Biochemist: The target is a mannitol dehydrogenase N-terminal domain-containing protein from Pseudomonas sp.: MLCNGSLSGLTVPVPAYDRSNLRVGIVHIGVGGFHRAHQAVYLDRLMNKGHAFDGGIGGMGVLPSDGAMRDAMASQDYLYTLVVKNPDGSTEARVIGSIIDFLHAPDDQGCAQVMPSWLQSLG

The starting minibinder is: QPNILIFPKGRKKTAKEFLEEFKKDIEEAKKAKGSKKIEVTANGKSEVVDERSLLYFPPTYIIFLN

Backbone model:
């Protein structure tokens, strides 16, 4: 299972930065495929260069259907696999680590114990 | 699907670096001769995104808090 503890066993590129040093500094409402394919990759790229450690992504899913994806990502320490499929048929796989929290608002807002400080600072 | 990105206050350097990466990827996508597909997977749940989607839809609402 993909998680922080299993990264060293992988043969694809993984986060080269210490994810325990990240702090949530970007809040993203909607944690869909577009966000994970583009915006989160920008932050992962910067973090691999030694930048943006104050820019970990705290995601929020606001639709009832987002719960399954939140659970899937939470089970992997919010890590996910990204595969680029080029027009010539070649593929490039890697692990993205720039998302460090993911709340499912329908499920999580009713429990004070899951309301993190980075979300409270918006309010 | 919402697509709202919020920079809390005190993140100006990271926000600038983010926008530079975003602009770079926009320029690369404009020049692409064919479109790449990007598959993102967590625990067996996958979505496929066309690379050129960042040119057309949806624009991210980016909010800067002071």
């Amino acid at each position: 299972m993909l998680c922080n503890g299993s990264l060293s066993g992988l043969t694809v590129p993984v986060p080269a930065y210490d994810r325990s040093n990240l702090r949530v500094g970007i809040v993203h409402i909607g944690v869909g495929g577009f966000h994970r394919a583009h915006q989160a990759v920008y932050l992962d790229r910067l973090m691999n260069k030694g930048h943006a450690f104050d820019g970990g992504i705290g995601g929020m899913g606001v639709l009832p259907s987002d719960g399954a994806m939140r659970d899937a990502m939470a089970s992997q320490d919010y890590l996910y696999t990204l595969v680029v499929k080029n027009p010539d048929g070649s593929t490039e796989a890697r692990v993205i680590g720039s998302i460090i929290d993911f709340l499912h608002a329908p499920d999580d807002q009713g429990c004070a114990q899951v309301m993190p400080s980075w979300l409270q600072s918006l309010g | 699907q919402p697509n709202i990105l919020i920079f809390p206050k005190g993140r100006k350097k990271t926000a600038k670096e983010f926008l530079e990466e975003f602009k770079k990827d926009i320029e690369e996508a404009k020049k692409a001769k064919g479109s790449k597909k990007i598959e993102v997977t967590a625990n067996g749940k996958s979505e496929v995104v066309d690379e050129r989607s960042l040119l057309y839809f949806p624009p991210t609402y980016i909010i800067f808090l002071n």

How does it sit?

Structural biologist: Its first strand pairs with the target's Val27 and Ile29, and its second with Thr81, Val83 and Lys85. Its first helix lies against the target's Tyr42, and its second against Phe34. Every structure and outcome here is computed, with no laboratory measurement behind it.

Biochemist: I claim F22W+F57P improves on the start. Agree?

Structural biologist: Agreed, it is predicted to bind better and becomes the incumbent. The larger Trp22 keeps the contact with target Tyr42 and also reaches Gln39. Pro57 rests on target Phe34, which Phe57 only grazed. Either mutation could be responsible.

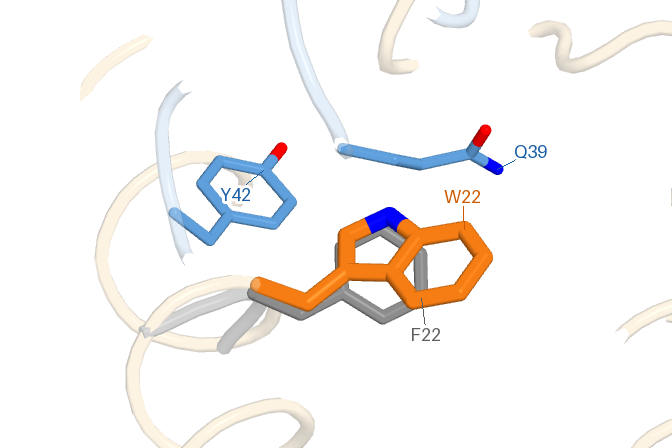
F22W beside Gln39 and Tyr42, with the old side chain gray, the new orange and target residues blue. These views use one predicted model apiece and draw its polar contacts as dashes; the text counts only contacts that most of the models share.

Biochemist: After K36F+Y61I, is binding more or less avid?

Structural biologist: Much less, the prediction suggests. Phe36 still meets target Val84, and Ile61 keeps Tyr61's backbone pairing with target Ile29. Binder Arg11 loses its hold on target Gly25 and Asp54, but the mutated sites explain little.

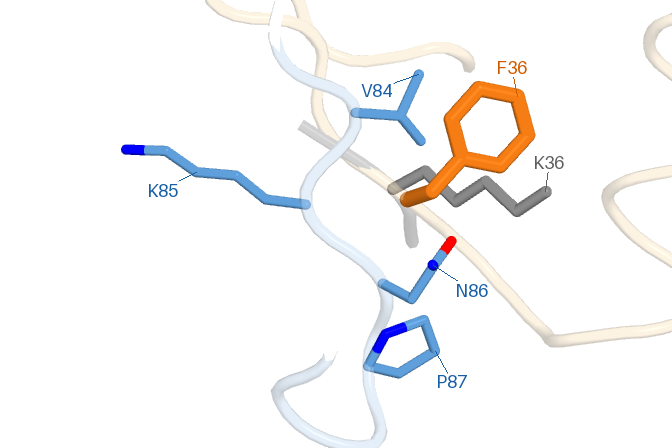
K36F with target residues Val84 to Pro87.

Biochemist: Would ordering F18R+E47Y give me a better binder?

Structural biologist: No, expect a far worse one, with no reliable placement on the target. Phe18 sat against target Gln39, Tyr42 and Leu43, while Glu47 formed a salt bridge with target Arg36. Burying a charge or breaking that bridge could each be costly.

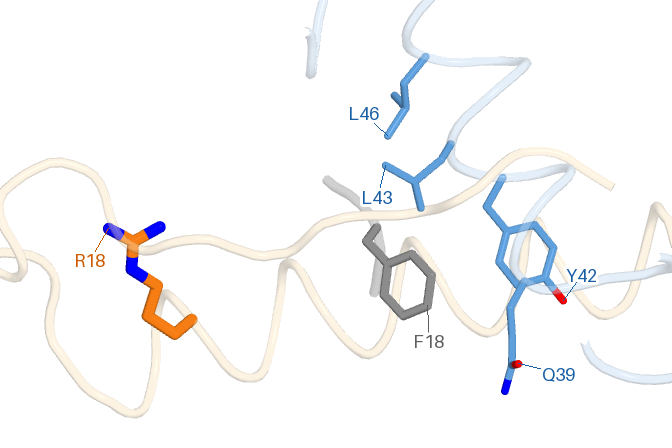
F18R laid onto the earlier pose, near target Gln39, Tyr42, Leu43 and Leu46.

Biochemist: Suppose I say K36F+K37D beats the incumbent.

Structural biologist: I disagree; predicted binding is far worse. The contact with target Val84 and backbone pairing with Lys85 survive, but binder Arg11 again loses contacts. Both K36F variants fare badly, which casts suspicion on that mutation without isolating it.

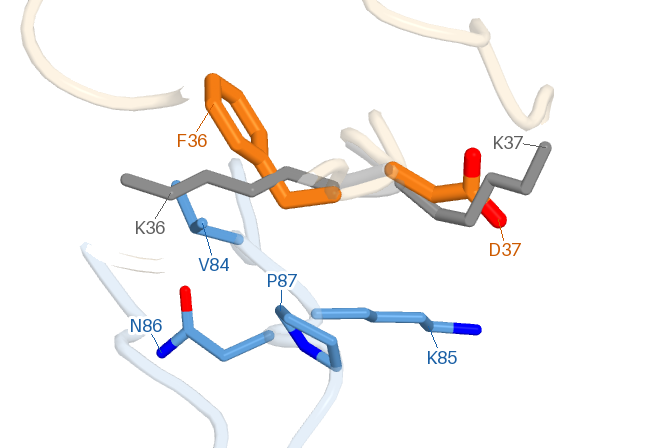
K36F+K37D with target residues Val84 to Pro87.

Biochemist: Does E39Q+L65E tighten or loosen binding?

Structural biologist: It loosens it greatly, as modelled. Neutral Gln39 gives up the salt bridge to target Lys85. Leu65 paired with target Gly25 and nestled against Val27 and Ser121, whereas Glu65 finds no lasting contact, plausibly because a charge suits that patch poorly.

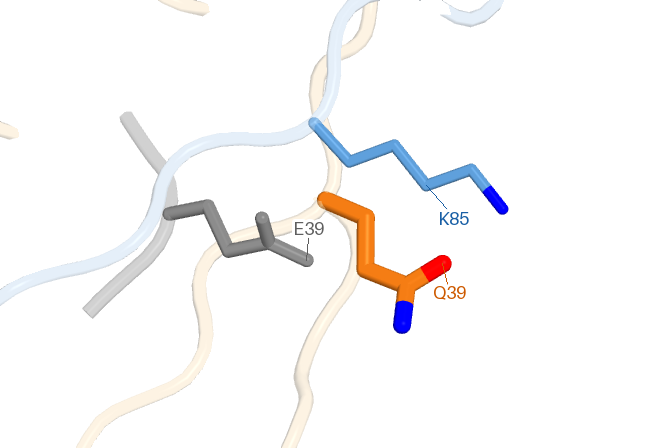
E39Q near target Lys85, with the old binder laid onto the new pose.

Biochemist: Is V40Y+L54T worth ordering?

Structural biologist: No, it is predicted to be far worse. Val40 fitted among target Arg36, Ala37, Tyr80 and Leu82. Tyr40 hydrogen-bonds to Arg36 but loses Ala37 and Leu82, perhaps being too bulky. The smaller Thr54 only brushes target His38, where Leu54 packed.

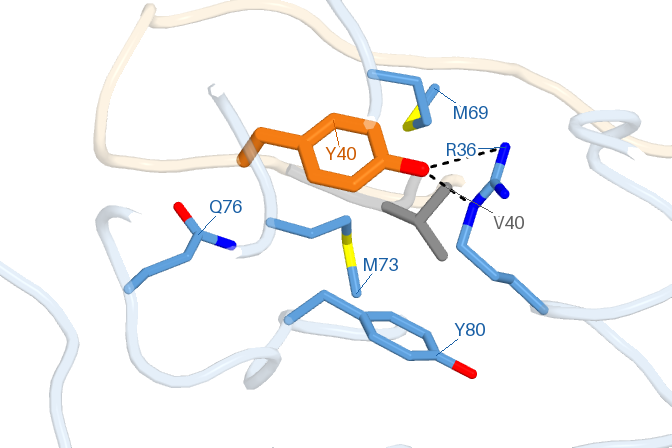
V40Y near target Arg36 and Tyr80, with the old binder laid onto the new pose.

Biochemist: My claim is that A42L+P57Y binds better.

Structural biologist: The prediction disagrees; it binds worse. Leu42 adds target Met69 to Ala42's contacts with Ala72 and Met73, but neighboring binder Asn43 loses its hydrogen bond to target Ser75, possibly through crowding. Tyr57, like proline, lies against target Phe34.

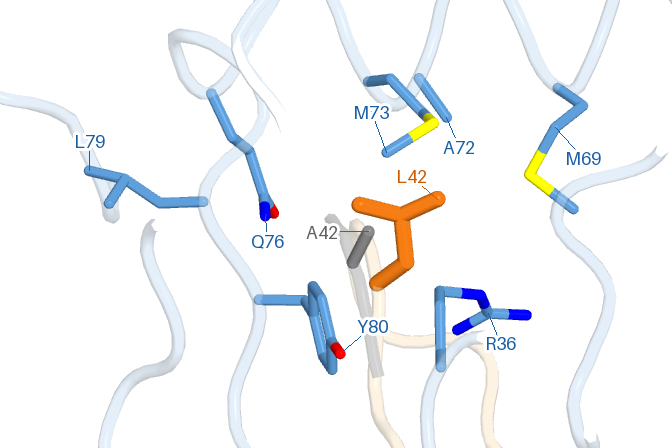
A42L near target Met69, Ala72 and Met73.

Biochemist: More or less avid with P8L+S53E?

Structural biologist: More avid, by the prediction, so this is the new incumbent. Binder position 8 has no stable target contact before or after. Glu53 stays against target Phe34 but drops serine's hydrogen bond to His38. The contacts don't explain the gain.

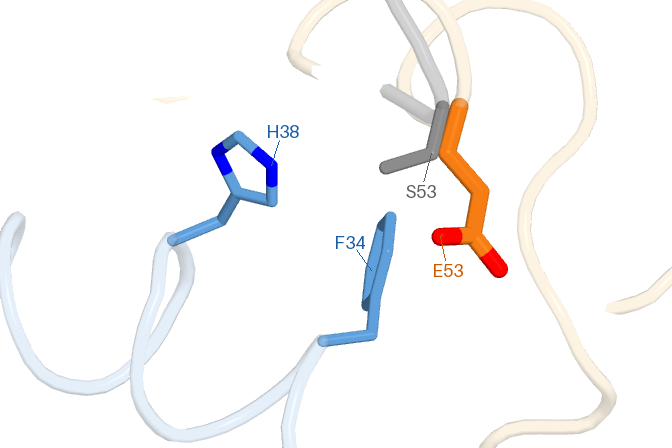
S53E beside target Phe34 and His38.

Biochemist: Would K37I+P57M buy me a better binder?

Structural biologist: No, a worse one is expected. Ile37 keeps the backbone bond to target Lys85, and Met57 still meets Phe34. However, binder Glu39 loses its salt bridge and Pro58 leaves target Phe34. Proline at 57 may help shape that loop.

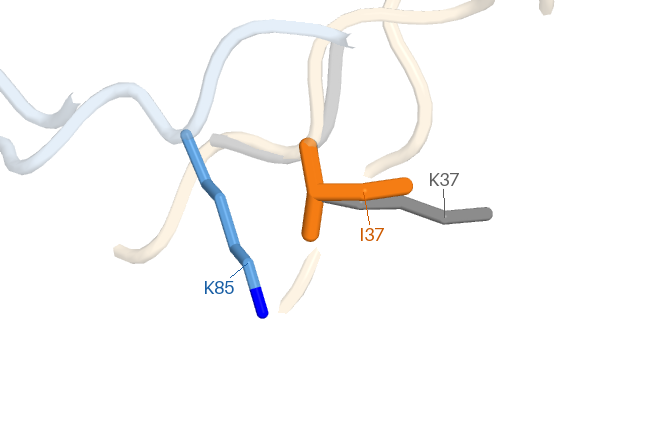
K37I beside target Lys85.

Biochemist: F18Q+S35Y outdoes the incumbent. Agree or disagree?

Structural biologist: Disagree; modelled binding is far worse. Gln18 hydrogen-bonds to the backbone of target Gln39 and touches Tyr42, but loses Leu43. Binder position 35 only skims the target either way, so I suspect the missing aromatic ring at 18.

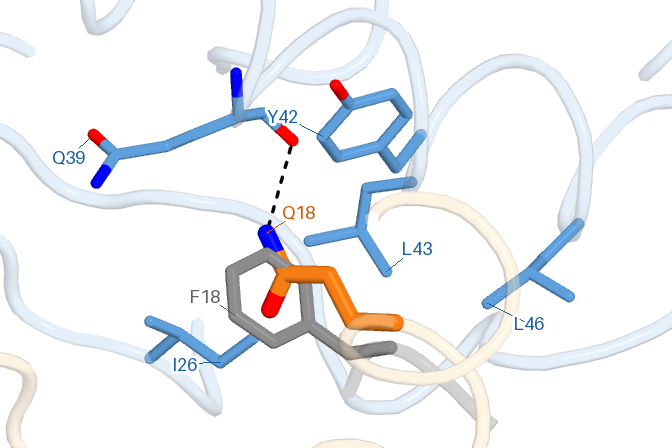
F18Q near target Gln39, Tyr42 and Leu43.

Biochemist: What does D25E+A42L do to binding?

Structural biologist: It weakens it sharply in the prediction. Glu25 preserves aspartate's contacts with target Tyr42 and Arg45. Leu42 again reaches target Met69, while nearby binder Val40 loses Leu82 and Glu39 its salt bridge. Leucine may be too large for this strand position.

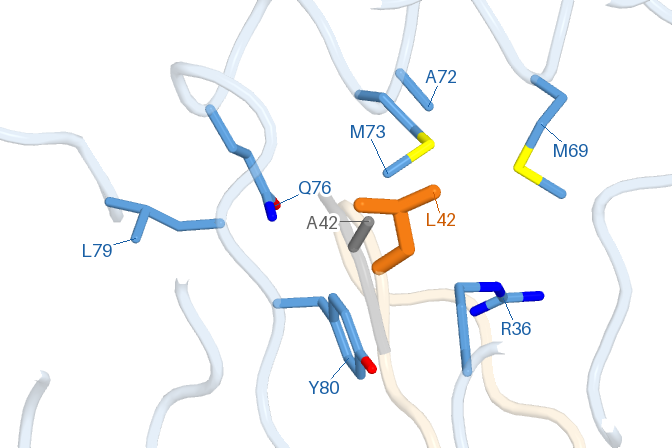
A42L among target Met69, Ala72 and Met73.

Biochemist: Should I order W22Q+E53Y?

Structural biologist: No, it is predicted to bind worse. Gln22 touches target Tyr42 but loses tryptophan's reach to Gln39, while Tyr53 keeps the contact with target Phe34. That fits a preference for a broad ring at 22, without proving it.

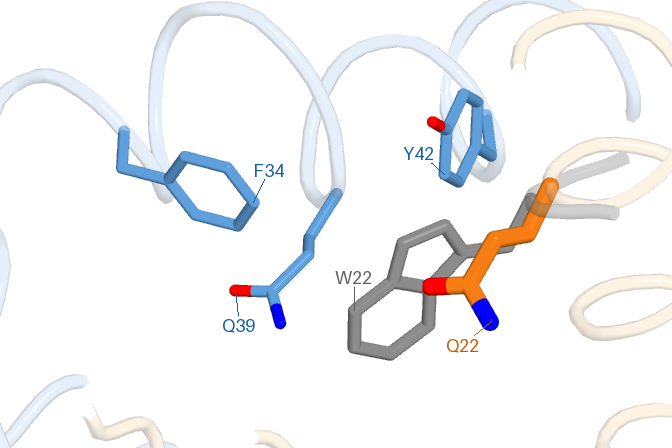
W22Q near target Phe34, Gln39 and Tyr42.

Biochemist: I propose that F18D+P58E is the better binder.

Structural biologist: I disagree; it is predicted to be far worse, with no dependable pose. Charges replace both Phe18, against target Tyr42 and Leu43, and Pro58, against target Phe34. Those nonpolar surfaces probably offer a carboxylate little compensation for shedding water.

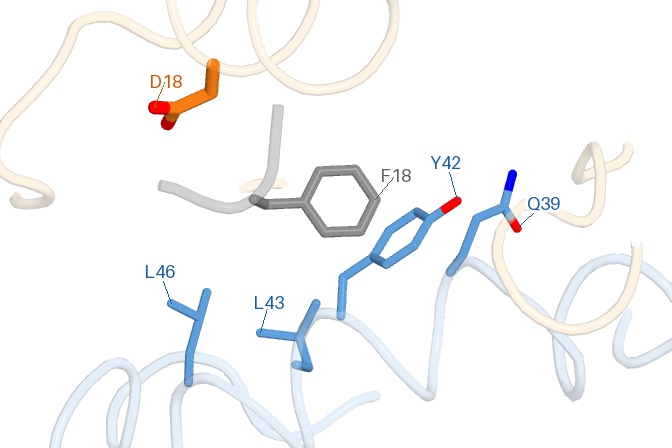
F18D laid onto the earlier pose, near target Gln39, Tyr42, Leu43 and Leu46.

Biochemist: Is binding stronger or weaker after K36E+E39A?

Structural biologist: Far weaker, as computed, and the binder shifts. Glu36 only grazes target Val84, where lysine packed. Ala39 loses both the salt bridge to target Lys85 and the backbone bond to Val83, suggesting a loosened strand pairing.

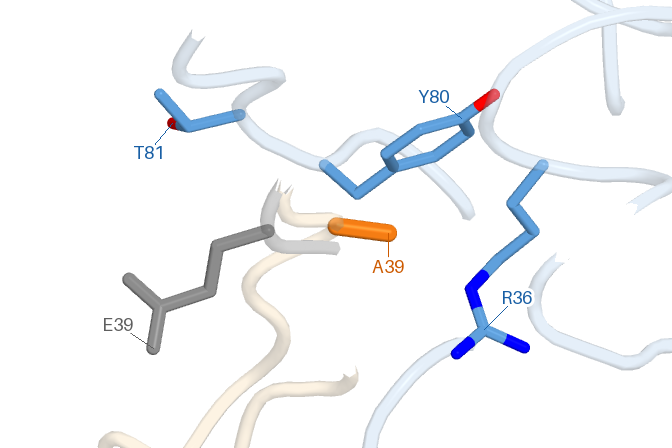
E39A near target Arg36, Tyr80 and Thr81, with the old binder laid onto the new pose.

Biochemist: Would ordering K24Y+L65I be an upgrade?

Structural biologist: No, expect far worse binding and a shifted pose. Tyr24 removes a positive charge near target Arg45 and Lys49 but makes no lasting contact. Ile65 loses leucine's hold on target Gly25 and Val27, so shape may matter there as well as hydrophobicity.

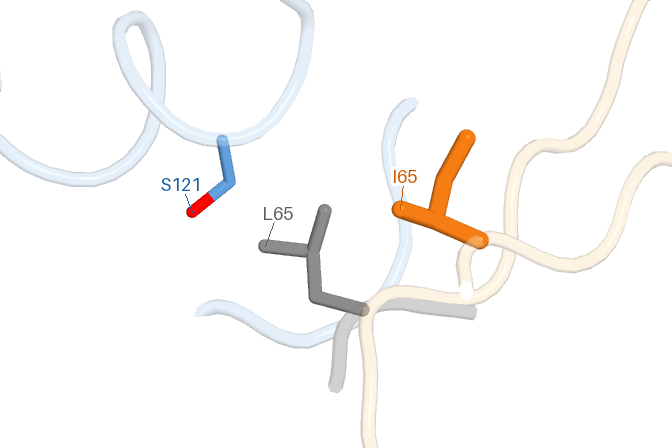
L65I near target Ser121, with the old binder laid onto the new pose.

Biochemist: I claim E21D+P58S improves on the incumbent.

Structural biologist: The prediction says it binds worse. The shorter Asp21 keeps target Tyr42 but loses Leu46 and the salt bridge to Arg45. Ser58 still meets target Phe34, though without proline's rigidity. Either change could contribute.

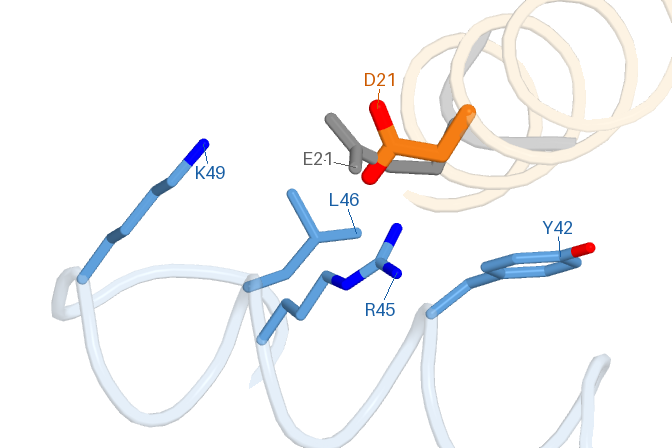
E21D near target Tyr42, Arg45, Leu46 and Lys49.

Biochemist: Does K36Q+E39G bind more or less avidly?

Structural biologist: Much less, as modelled, and the pose moves. Gln36 keeps target Val84 and adds a hydrogen bond to Asn86. Gly39 retains backbone pairing with target Val83 but cannot bridge to Lys85, and glycine's flexibility may unsettle the strand.

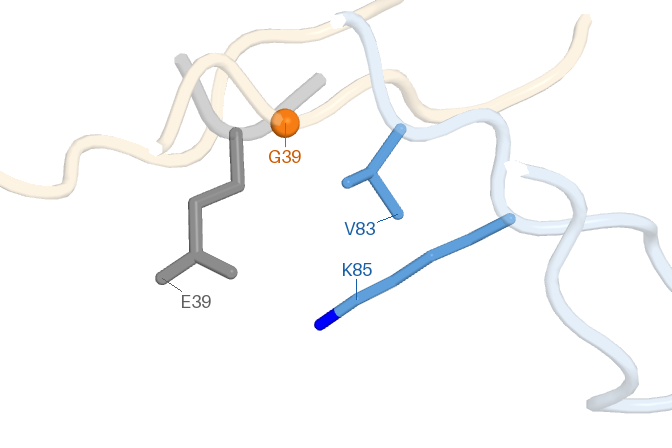
E39G beside target Val83 and Lys85.

Biochemist: Would E21K+E53L get me a better binder?

Structural biologist: No, it is predicted to be about equivalent, so the incumbent stays. Lys21 loses the salt bridge and target Leu46 but lies along Tyr42 and Arg45, and Leu53 still meets target Phe34. That bridge looks dispensable, unless leucine compensates.

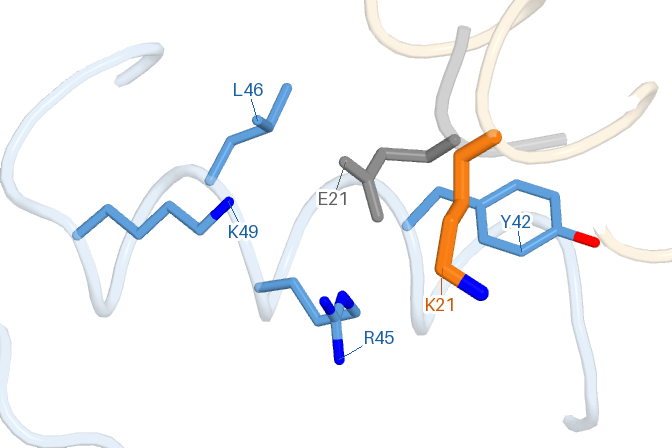
E21K near target Tyr42, Arg45, Leu46 and Lys49.

Biochemist: Which design comes out best?

Structural biologist: The one carrying P8L+F22W+S53E+F57P, predicted to bind far better than the start, with a confidently modelled interface: QPNILIFLKGRKKTAKEFLEEWKKDIEEAKKAKGSKKIEVTANGKSEVVDERELLYPPPTYIIFLN

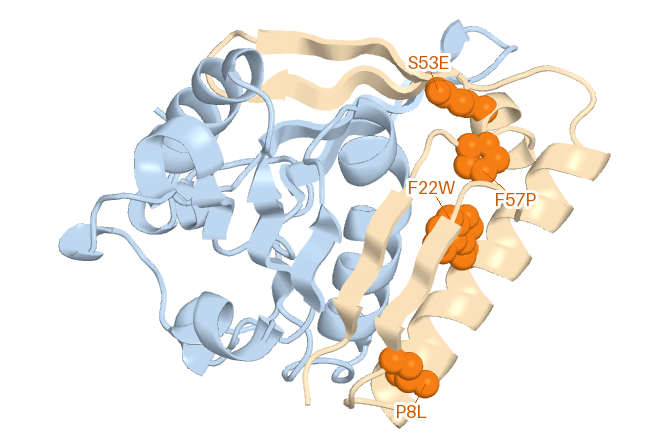
The final complex, target pale blue and binder pale orange, with side chains that differ from the start as orange spheres.

Biochemist: So what does this target want?

Structural biologist: The mutations came in pairs, so individual preferences are inferences. The predictions favor backbone pairing with both target strands, now through the binder's second and fourth strands. On the binder, they favor aromatic Phe18 and Trp22 against target Gln39 and Tyr42, Glu39 facing target Lys85, and Lys36 beside target Val84. They also favor compact Val40 and Ala42, prolines at 57 and 58 over target Phe34, and Leu65 against target Val27. Binder position 53 looks more forgiving, and 21 may need length more than negative charge. They disfavor polar or charged side chains at 18, extra bulk at 40 and 42, and replacing Glu39 or Leu65, even with close chemical relatives.